# Mutating a nanobody against a hydrolase-like domain

Let's begin with the surface our nanobody covers: a helix, the loop leading out of it, the strand that follows, and part of a second helix nearby. It belongs to our target, a KANL3/Tex30 alpha/beta hydrolase-like domain-containing protein from Actinomycetota. Every structure and binding outcome here is computed, and none is measured in an experiment.

Here is the target: MATVRASAADLAARLEVDTDRILVGGRSMGGRMCSMAVADGLRVGGLVLVSYPLHPPGRPERLRTEHFRELDVPCLFVTGRRDAFATPAELEREVAAIPGPVTVQIIDGDHSLRRHDDEVADLVVRWLASAFEVVGA

And here is the starting binder: EVQLVESGGGLVQAGGSLRLSCAASGSNISTNFMRWYRQAPGKQRELVASITSDDDTYYVDSVKGRFTISRDNAENTLYLQMNSLKPEDTAVYYCWDNGAFSNFRTYWGQGTQVTVSS

In silico complex, binder last:
Amino acid sequence: MATVRASAADLAARLEVDTDRILVGGRSMGGRMCSMAVADGLRVGGLVLVSYPLHPPGRPERLRTEHFRELDVPCLFVTGRRDAFATPAELEREVAAIPGPVTVQIIDGDHSLRRHDDEVADLVVRWLASAFEVVGA
Amino acid sequence: EVQLVESGGGLVQAGGSLRLSCAASGSNISTNFMRWYRQAPGKQRELVASITSDDDTYYVDSVKGRFTISRDNAENTLYLQMNSLKPEDTAVYYCWDNGAFSNFRTYWGQGTQVTVSS
Repeated sequence: MATVRASAADLAARLEVDTDRILVGGRSMGGRMCSMAVADGLRVGGLVLVSYPLHPPGRPERLRTEHFRELDVPCLFVTGRRDAFATPAELEREVAAIPGPVTVQIIDGDHSLRRHDDEVADLVVRWLASAFEVVGA
Repeated sequence: EVQLVESGGGLVQAGGSLRLSCAASGSNISTNFMRWYRQAPGKQRELVASITSDDDTYYVDSVKGRFTISRDNAENTLYLQMNSLKPEDTAVYYCWDNGAFSNFRTYWGQGTQVTVSS
């Protein structure tokens, strides 16, 4: 968590912007660490979570979502349909507690989403256009 | 294109009940991920309740047991039944539609005022 905060602050300083105009996120455990930093008070503009590991494979009772109720920023989840760390149904159930607006994209892949980099990048760009152009209130 | 219109707010005595409605057009809500939010004067907007595509529900602790989120697919309308109302429930209540998981665009209603007097 301290490492995530330091990285976000360094990036904001290098870009000469406030952290609440920066998206943070990552794949799998890196994304989880970003989400935990946001839940602990890191101010960002949004959170991008690719292949979020809801639980270890085979251990669906070991959920990694206790901090979700603190995520009061726009969140994008991109998850493979065959991800052993999270089924689509599990993900929908867990994101119901996230206060911020949530967008979930299920794509045709497993946990690694190998060969999906262009698709994921396109989804992030489209989400940015939707999440930040229409917010008027 | 998508419109959400809330109604059913008003002034009610503590302990009373109200049912909020959110009539949707331009979107079939039968399997949408939808929510109610509220915003009290001087406070941040907060989540109240969620309903998933499979009709699983989530409630924040402050309303659990008193509020019920539901939908009527024939009327394309989301509801919030609010019982045992308290003065701290006073807020503008907003309907929110995330659409199907494949949709990027989310939509907000304009809100309906709920005032609970002691």

We number each chain sequentially, without an antibody numbering scheme. Each step mutates the best design so far, which we call the parent.

## Step 1: S53D

The binder bearing S53D is predicted to stick to the target far worse than the parent. In CDR2, S53 hydrogen-bonds to target E92 through both side chain and backbone. With aspartate there, the binder cannot be placed reliably, probably because two negative charges would face each other. We keep serine.

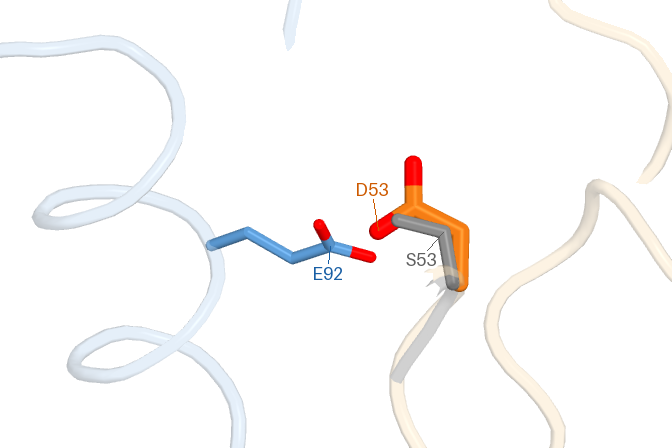
S53D overlaid on the parent's pose beside target E92, with the old side chain gray, the new one orange and the target blue. Throughout, dashed lines are the polar contacts of just the one model drawn; a bond that most other predictions lack is treated as absent in the text.

## Step 2: N98D and F104V

After N98D and F104V, the modelled interface is plausibly about as stable as before. Both sit in CDR3, where residue 98 only grazes target V102 and T103 in either form. F104 lies against target Q105, L123, R126 and W127, and its backbone bonds to S130. Valine keeps Q105 and R126, adds T103 and gives up the rest. The large ring seems dispensable, but the parent stays.

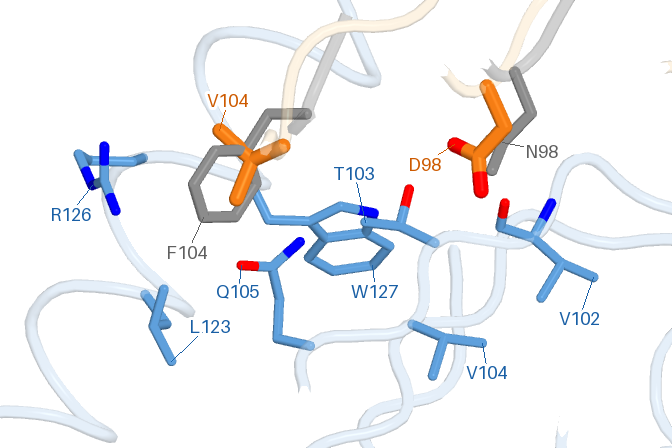
F104V and N98D, with target V102 through Q105, L123, R126 and W127.

## Step 3: T52Q, N98K and R105T

T52Q, N98K and R105T render the binder far less potent at binding, by prediction. In the parent, CDR2's T52 rests against target E92, while CDR3's N98 and R105 merely brush the strand and target S130, respectively. The variant has no trustworthy pose, so we cannot single out a cause, and we drop all three.

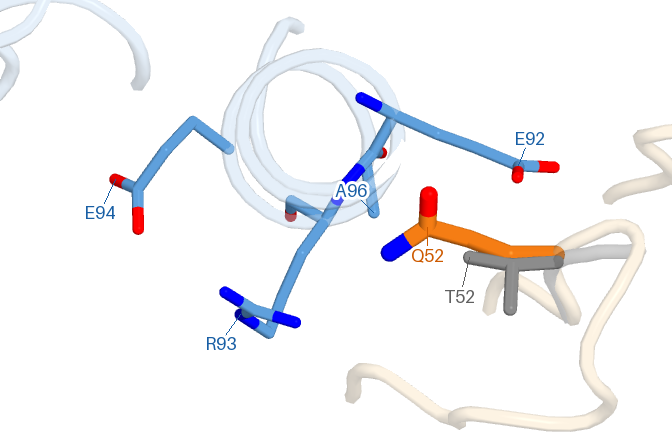
T52Q overlaid on the parent's pose, near target E92, R93, E94 and A96.

## Step 4: R35F, F101I and R105Y

We modify the binder with R35F, F101I and R105Y, and its predicted affinity falls sharply. CDR1's R35 hydrogen-bonds to the backbone of target V95, A96, I98 and G100, where the helix ends. Arginine suits the exposed carbonyls of a helix end, whereas a phenyl ring cannot donate such bonds. F101I also removes a CDR3 ring lying against target E92 and V104. Losing arginine is a plausible cause, but with three mutations and no reliable pose it remains a guess. The parent stays.

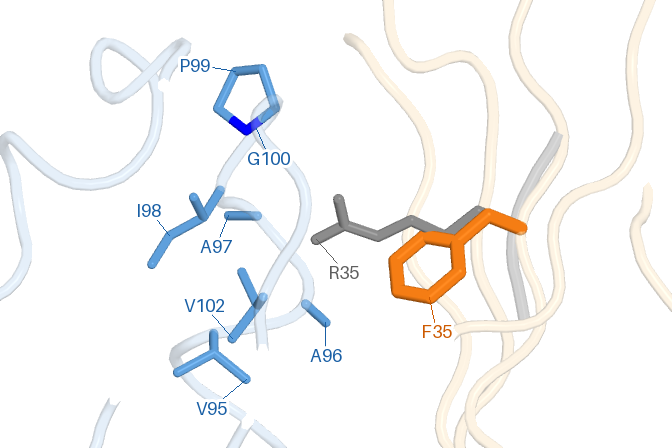
R35F overlaid on the parent's pose, with target V95 through G100 and V102.

## Step 5: F33I, S50M and T52N

Once F33I, S50M and T52N are introduced, we have a far weaker binder in the prediction. All three positions face the target's helix: CDR1's F33 covers V95 and A96, CDR2's S50 bonds to the backbone of A96, and T52 touches E92. No dependable pose emerges. Losing a ring and replacing a small hydrogen-bond donor with a long side chain may spoil the fit. None is kept.

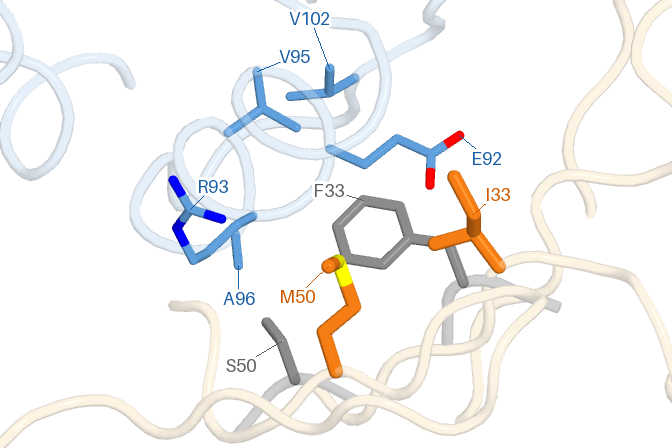
F33I and S50M, with target E92, R93, V95, A96 and V102.

## Step 6: T52M and F104V

The binder bearing T52M and F104V is expected to stick far better than the parent. Where threonine touches only target E92, methionine also reaches R93 and A96, as a long, flexible, nonpolar chain can.

The binder's V104 keeps the ring's contacts with target Q105, L123, R126 and W127, adds T103, and moves its backbone hydrogen bond from S130 to Q105. Binder Y37 gains a bond to the backbone of target G100, and binder F101 pairs backbone to backbone with target I106. Step 2 tempts us to credit methionine, but neither mutation is tested alone. Both enter the new parent.

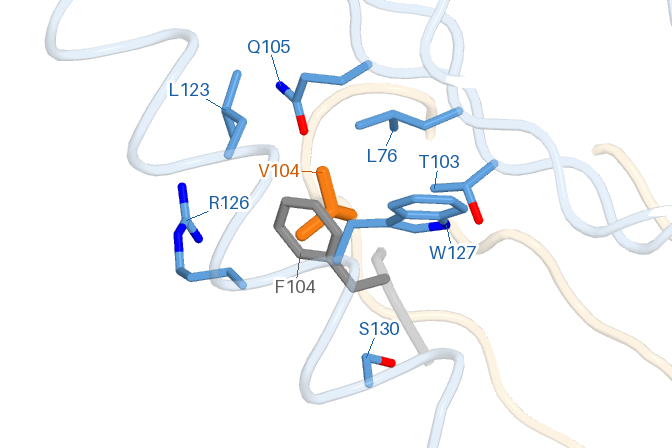
F104V among target L76, T103, Q105, L123, R126, W127 and S130.

## Step 7: Y58T, N103K and R105G

After Y58T, N103K and R105G, the computed interface is plausibly far less stable. In the parent, CDR2's Y58 covers target A96 and A97, the backbone of CDR3's N103 bonds to target Q105, and binder R105 grazes target S130. None of the replacements holds a lasting contact. Binder W108 picks up target P101, but binder S50, F101 and V104 each lose an interaction, suggesting a wider shift. We keep the parent.

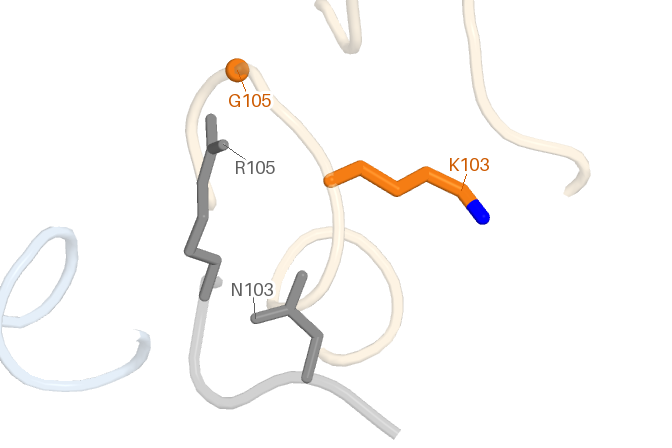
N103K and R105G, with the parent overlaid on the variant's pose and no target residue close enough to draw.

## Step 8: A100I

With A100I, predicted affinity falls steeply. Neither side chain at this CDR3 position touches the target steadily, so direct contacts don't explain it. Binder F101 loses its backbone pairing with target I106, and binder D54 approaches the likewise negative target E92. Perhaps the branched side chain reshapes the loop. Alanine stays.

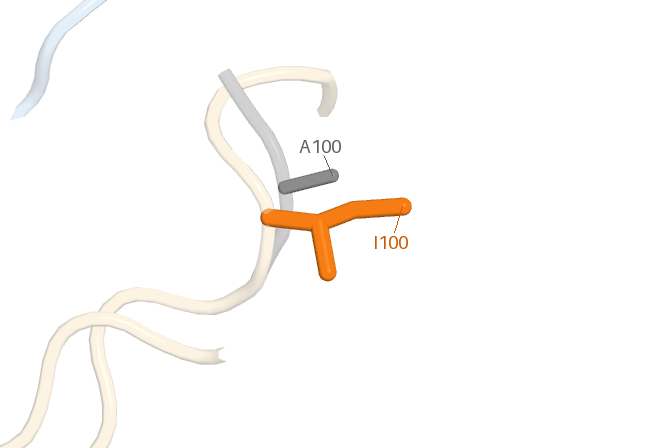
A100I, with no target residue close enough to draw.

## Step 9: M52I

M52I renders the binder far less potent at binding in the prediction. Isoleucine still meets target E92 and R93 but misses A96. Binder Y37 also loses its bond to target G100, and binder V104 leaves target W127. Shorter reach may matter in this parent, though so may those distant losses. We keep methionine.

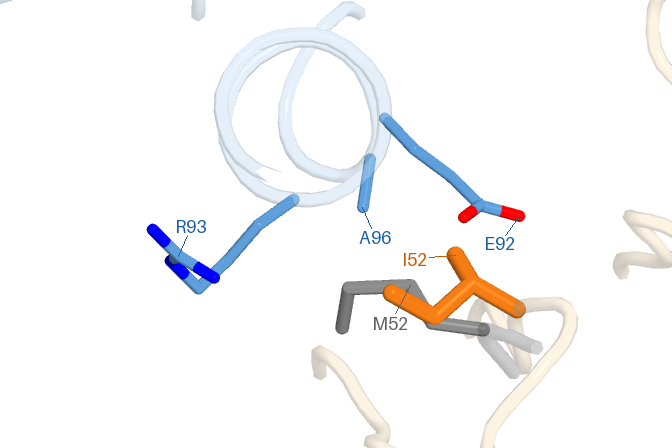
M52I beside target E92, R93 and A96.

## Step 10: S50R

Once S50R is introduced, the binder is predicted to become far weaker. Serine sits close enough to bond to the backbone of target A96, and with arginine no convincing pose is found. There is probably too little room, which would also fit S50M in step 5. Serine stays.

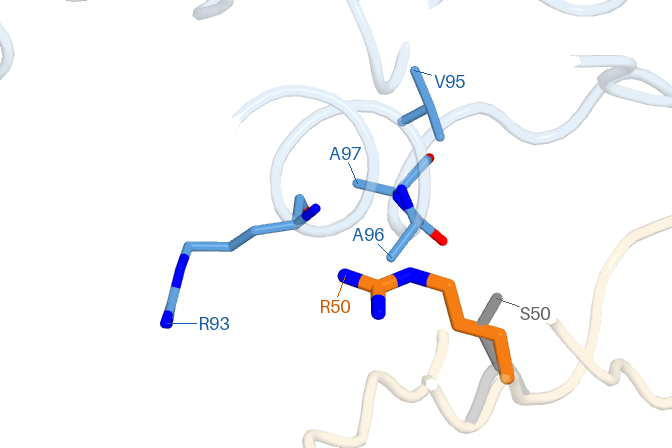
S50R overlaid on the parent's pose, near target R93, V95, A96 and A97.

## Step 11: N98H

The binder bearing N98H is predicted to stick better than the parent. Asparagine only skims the target's strand. Histidine settles against target T103 and V104 and hydrogen-bonds to the latter's backbone, although binder V104 and T106 lose contact with T103. A ring offering both a flat face and polar nitrogens seems to suit this strand. H98 joins the parent.

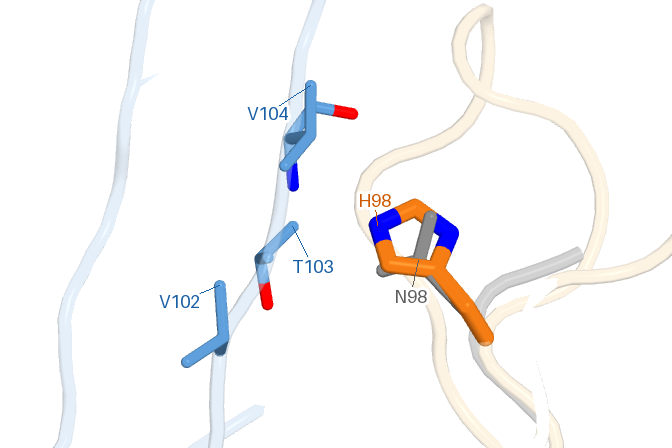
N98H beside target V102, T103 and V104.

## Step 12: M52I

After M52I, now alongside H98, the modelled interface is plausibly about as stable as before. Isoleucine again keeps target E92 and R93 and misses A96, and binder Y37 loses its bond to target P99. So the A96 contact alone cannot explain step 9, and a mutation's cost apparently depends on its background. With nothing gained, methionine stays.

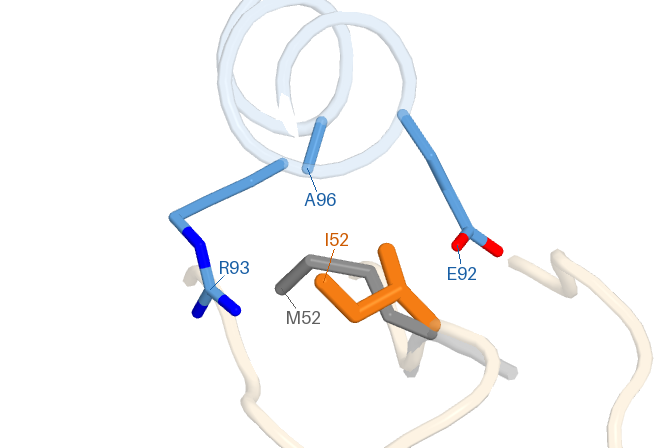
M52I with target E92, R93 and A96.

## Step 13: F101Y, N103S and R105Y

F101Y, N103S and R105Y render the binder more potent at binding, as computed. Y101 keeps the old ring's contacts and adds a hydrogen bond to target E92, presumably through its hydroxyl. Y105 rests against target S130, which arginine only brushes. Residue 103 loses its backbone bond to target Q105, while its CDR3 neighbours S102 and V104 gain such bonds.

The gain comes even though binder D54 nears target E92 and binder Y37 lets go of target P99. We can't divide the credit, and all three mutations go forward.

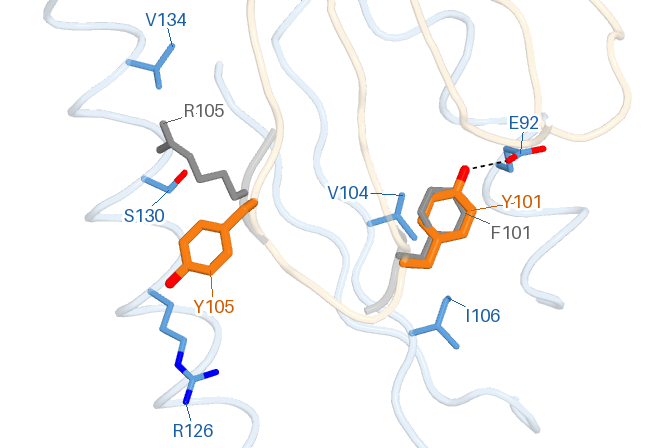
F101Y and R105Y, with target E92, V104, I106, R126, S130 and V134.

## Step 14: Y105F and T106I

We modify CDR3 with Y105F and T106I, and predicted affinity falls. Without its hydroxyl, residue 105 hardly reaches target S130, while residue 106 touches target T103 either way. Binder S102 and V104 lose their bonds to target Q105, and the valine also leaves target L123. Binder S103 and Y37 gain bonds, apparently not enough to compensate. We keep neither mutation.

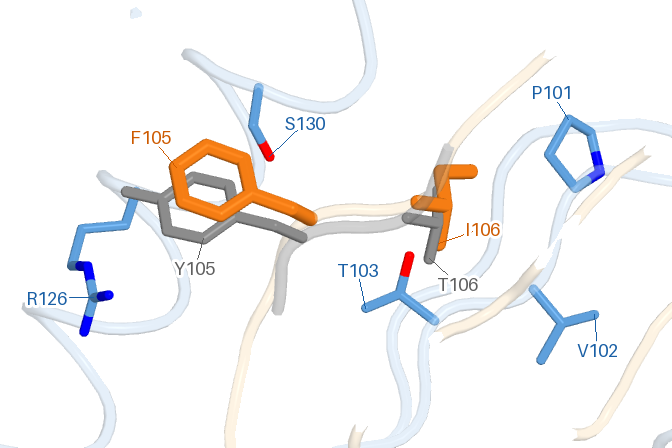
T106I and Y105F, with target P101, V102, T103, R126 and S130.

## Step 15: F33Y

Once F33Y is introduced, we expect a weaker binder. Phenylalanine touches target E92, V95 and A96, but tyrosine retains only V95, and binder S50 loses its hold on A96 too. The added hydroxyl may crowd this snug, largely nonpolar spot. Phenylalanine stays.

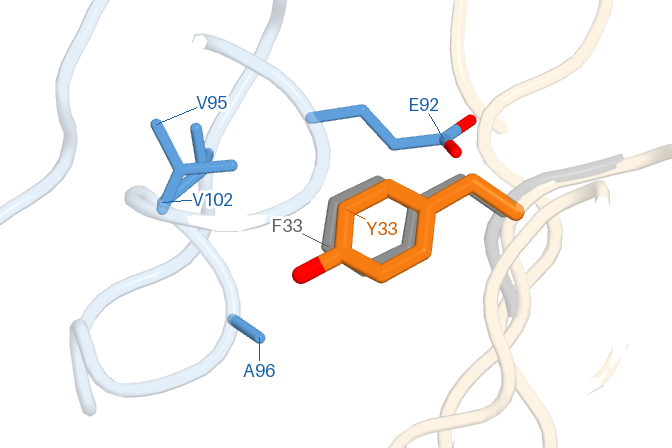
F33Y beside target E92, V95, A96 and V102.

## Step 16: F33K, S53P and S102G

The binder bearing F33K, S53P and S102G is predicted to stick far worse than the parent. Lysine puts a charge where F33 covers the helix. Proline lacks both the hydroxyl and the backbone NH that S53 offers target E92. Glycine may loosen CDR3 where S102 bonds to target Q105. Any of these could contribute, but there is no credible pose to inspect, and the parent stays.

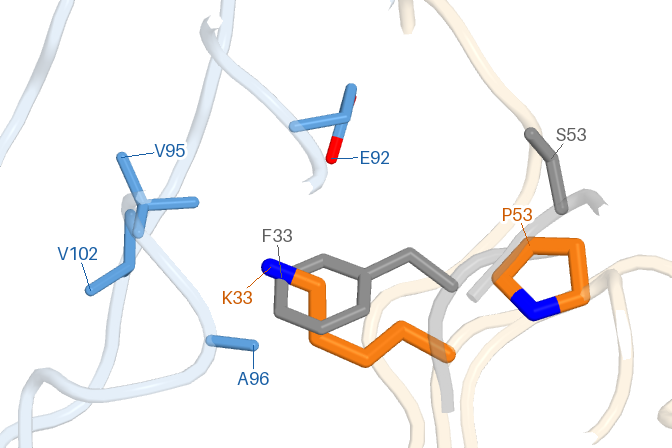
F33K and S53P, with target E92, V95, A96 and V102.

## The resulting design: T52M, N98H, F101Y, N103S, F104V and R105Y

Our best design comes from step 13: EVQLVESGGGLVQAGGSLRLSCAASGSNISTNFMRWYRQAPGKQRELVASIMSDDDTYYVDSVKGRFTISRDNAENTLYLQMNSLKPEDTAVYYCWDHGAYSSVYTYWGQGTQVTVSS

It is predicted to bind far better than the start, with a confidently modelled interface.

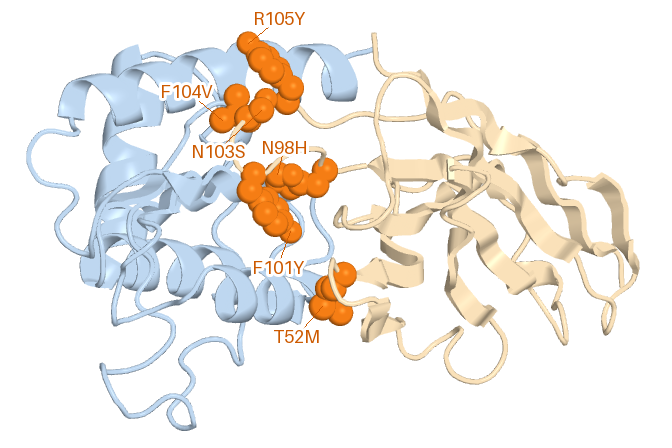
The whole final complex, with the target pale blue, the binder pale orange and the mutated side chains as orange spheres.

## What this target wants

Along the target's first helix, the predictions favor a nonpolar ring at binder position 33, small hydroxyl side chains at 50 and 53, and tyrosine at 58. At 52 they favor methionine, with isoleucine matching it in just one background. Binder R35 bonds to the helix end, and framework L47 covers target P99. Salt bridges join binder D54 and D56 to target R93, and binder D61 to target R69, though no step tests them.

Along the strand and second helix, they favor a CDR3 whose backbone bonds to target Q105 and I106. It carries rings able to hydrogen-bond at 98, 101 and 105, and a compact nonpolar side chain at 104. Of these, only H98 is shown to help on its own.

They disfavor a negative charge at binder position 53, bulk at 50, an added hydroxyl at 33 and isoleucine at 100, even though that last position makes no steady contact with the target.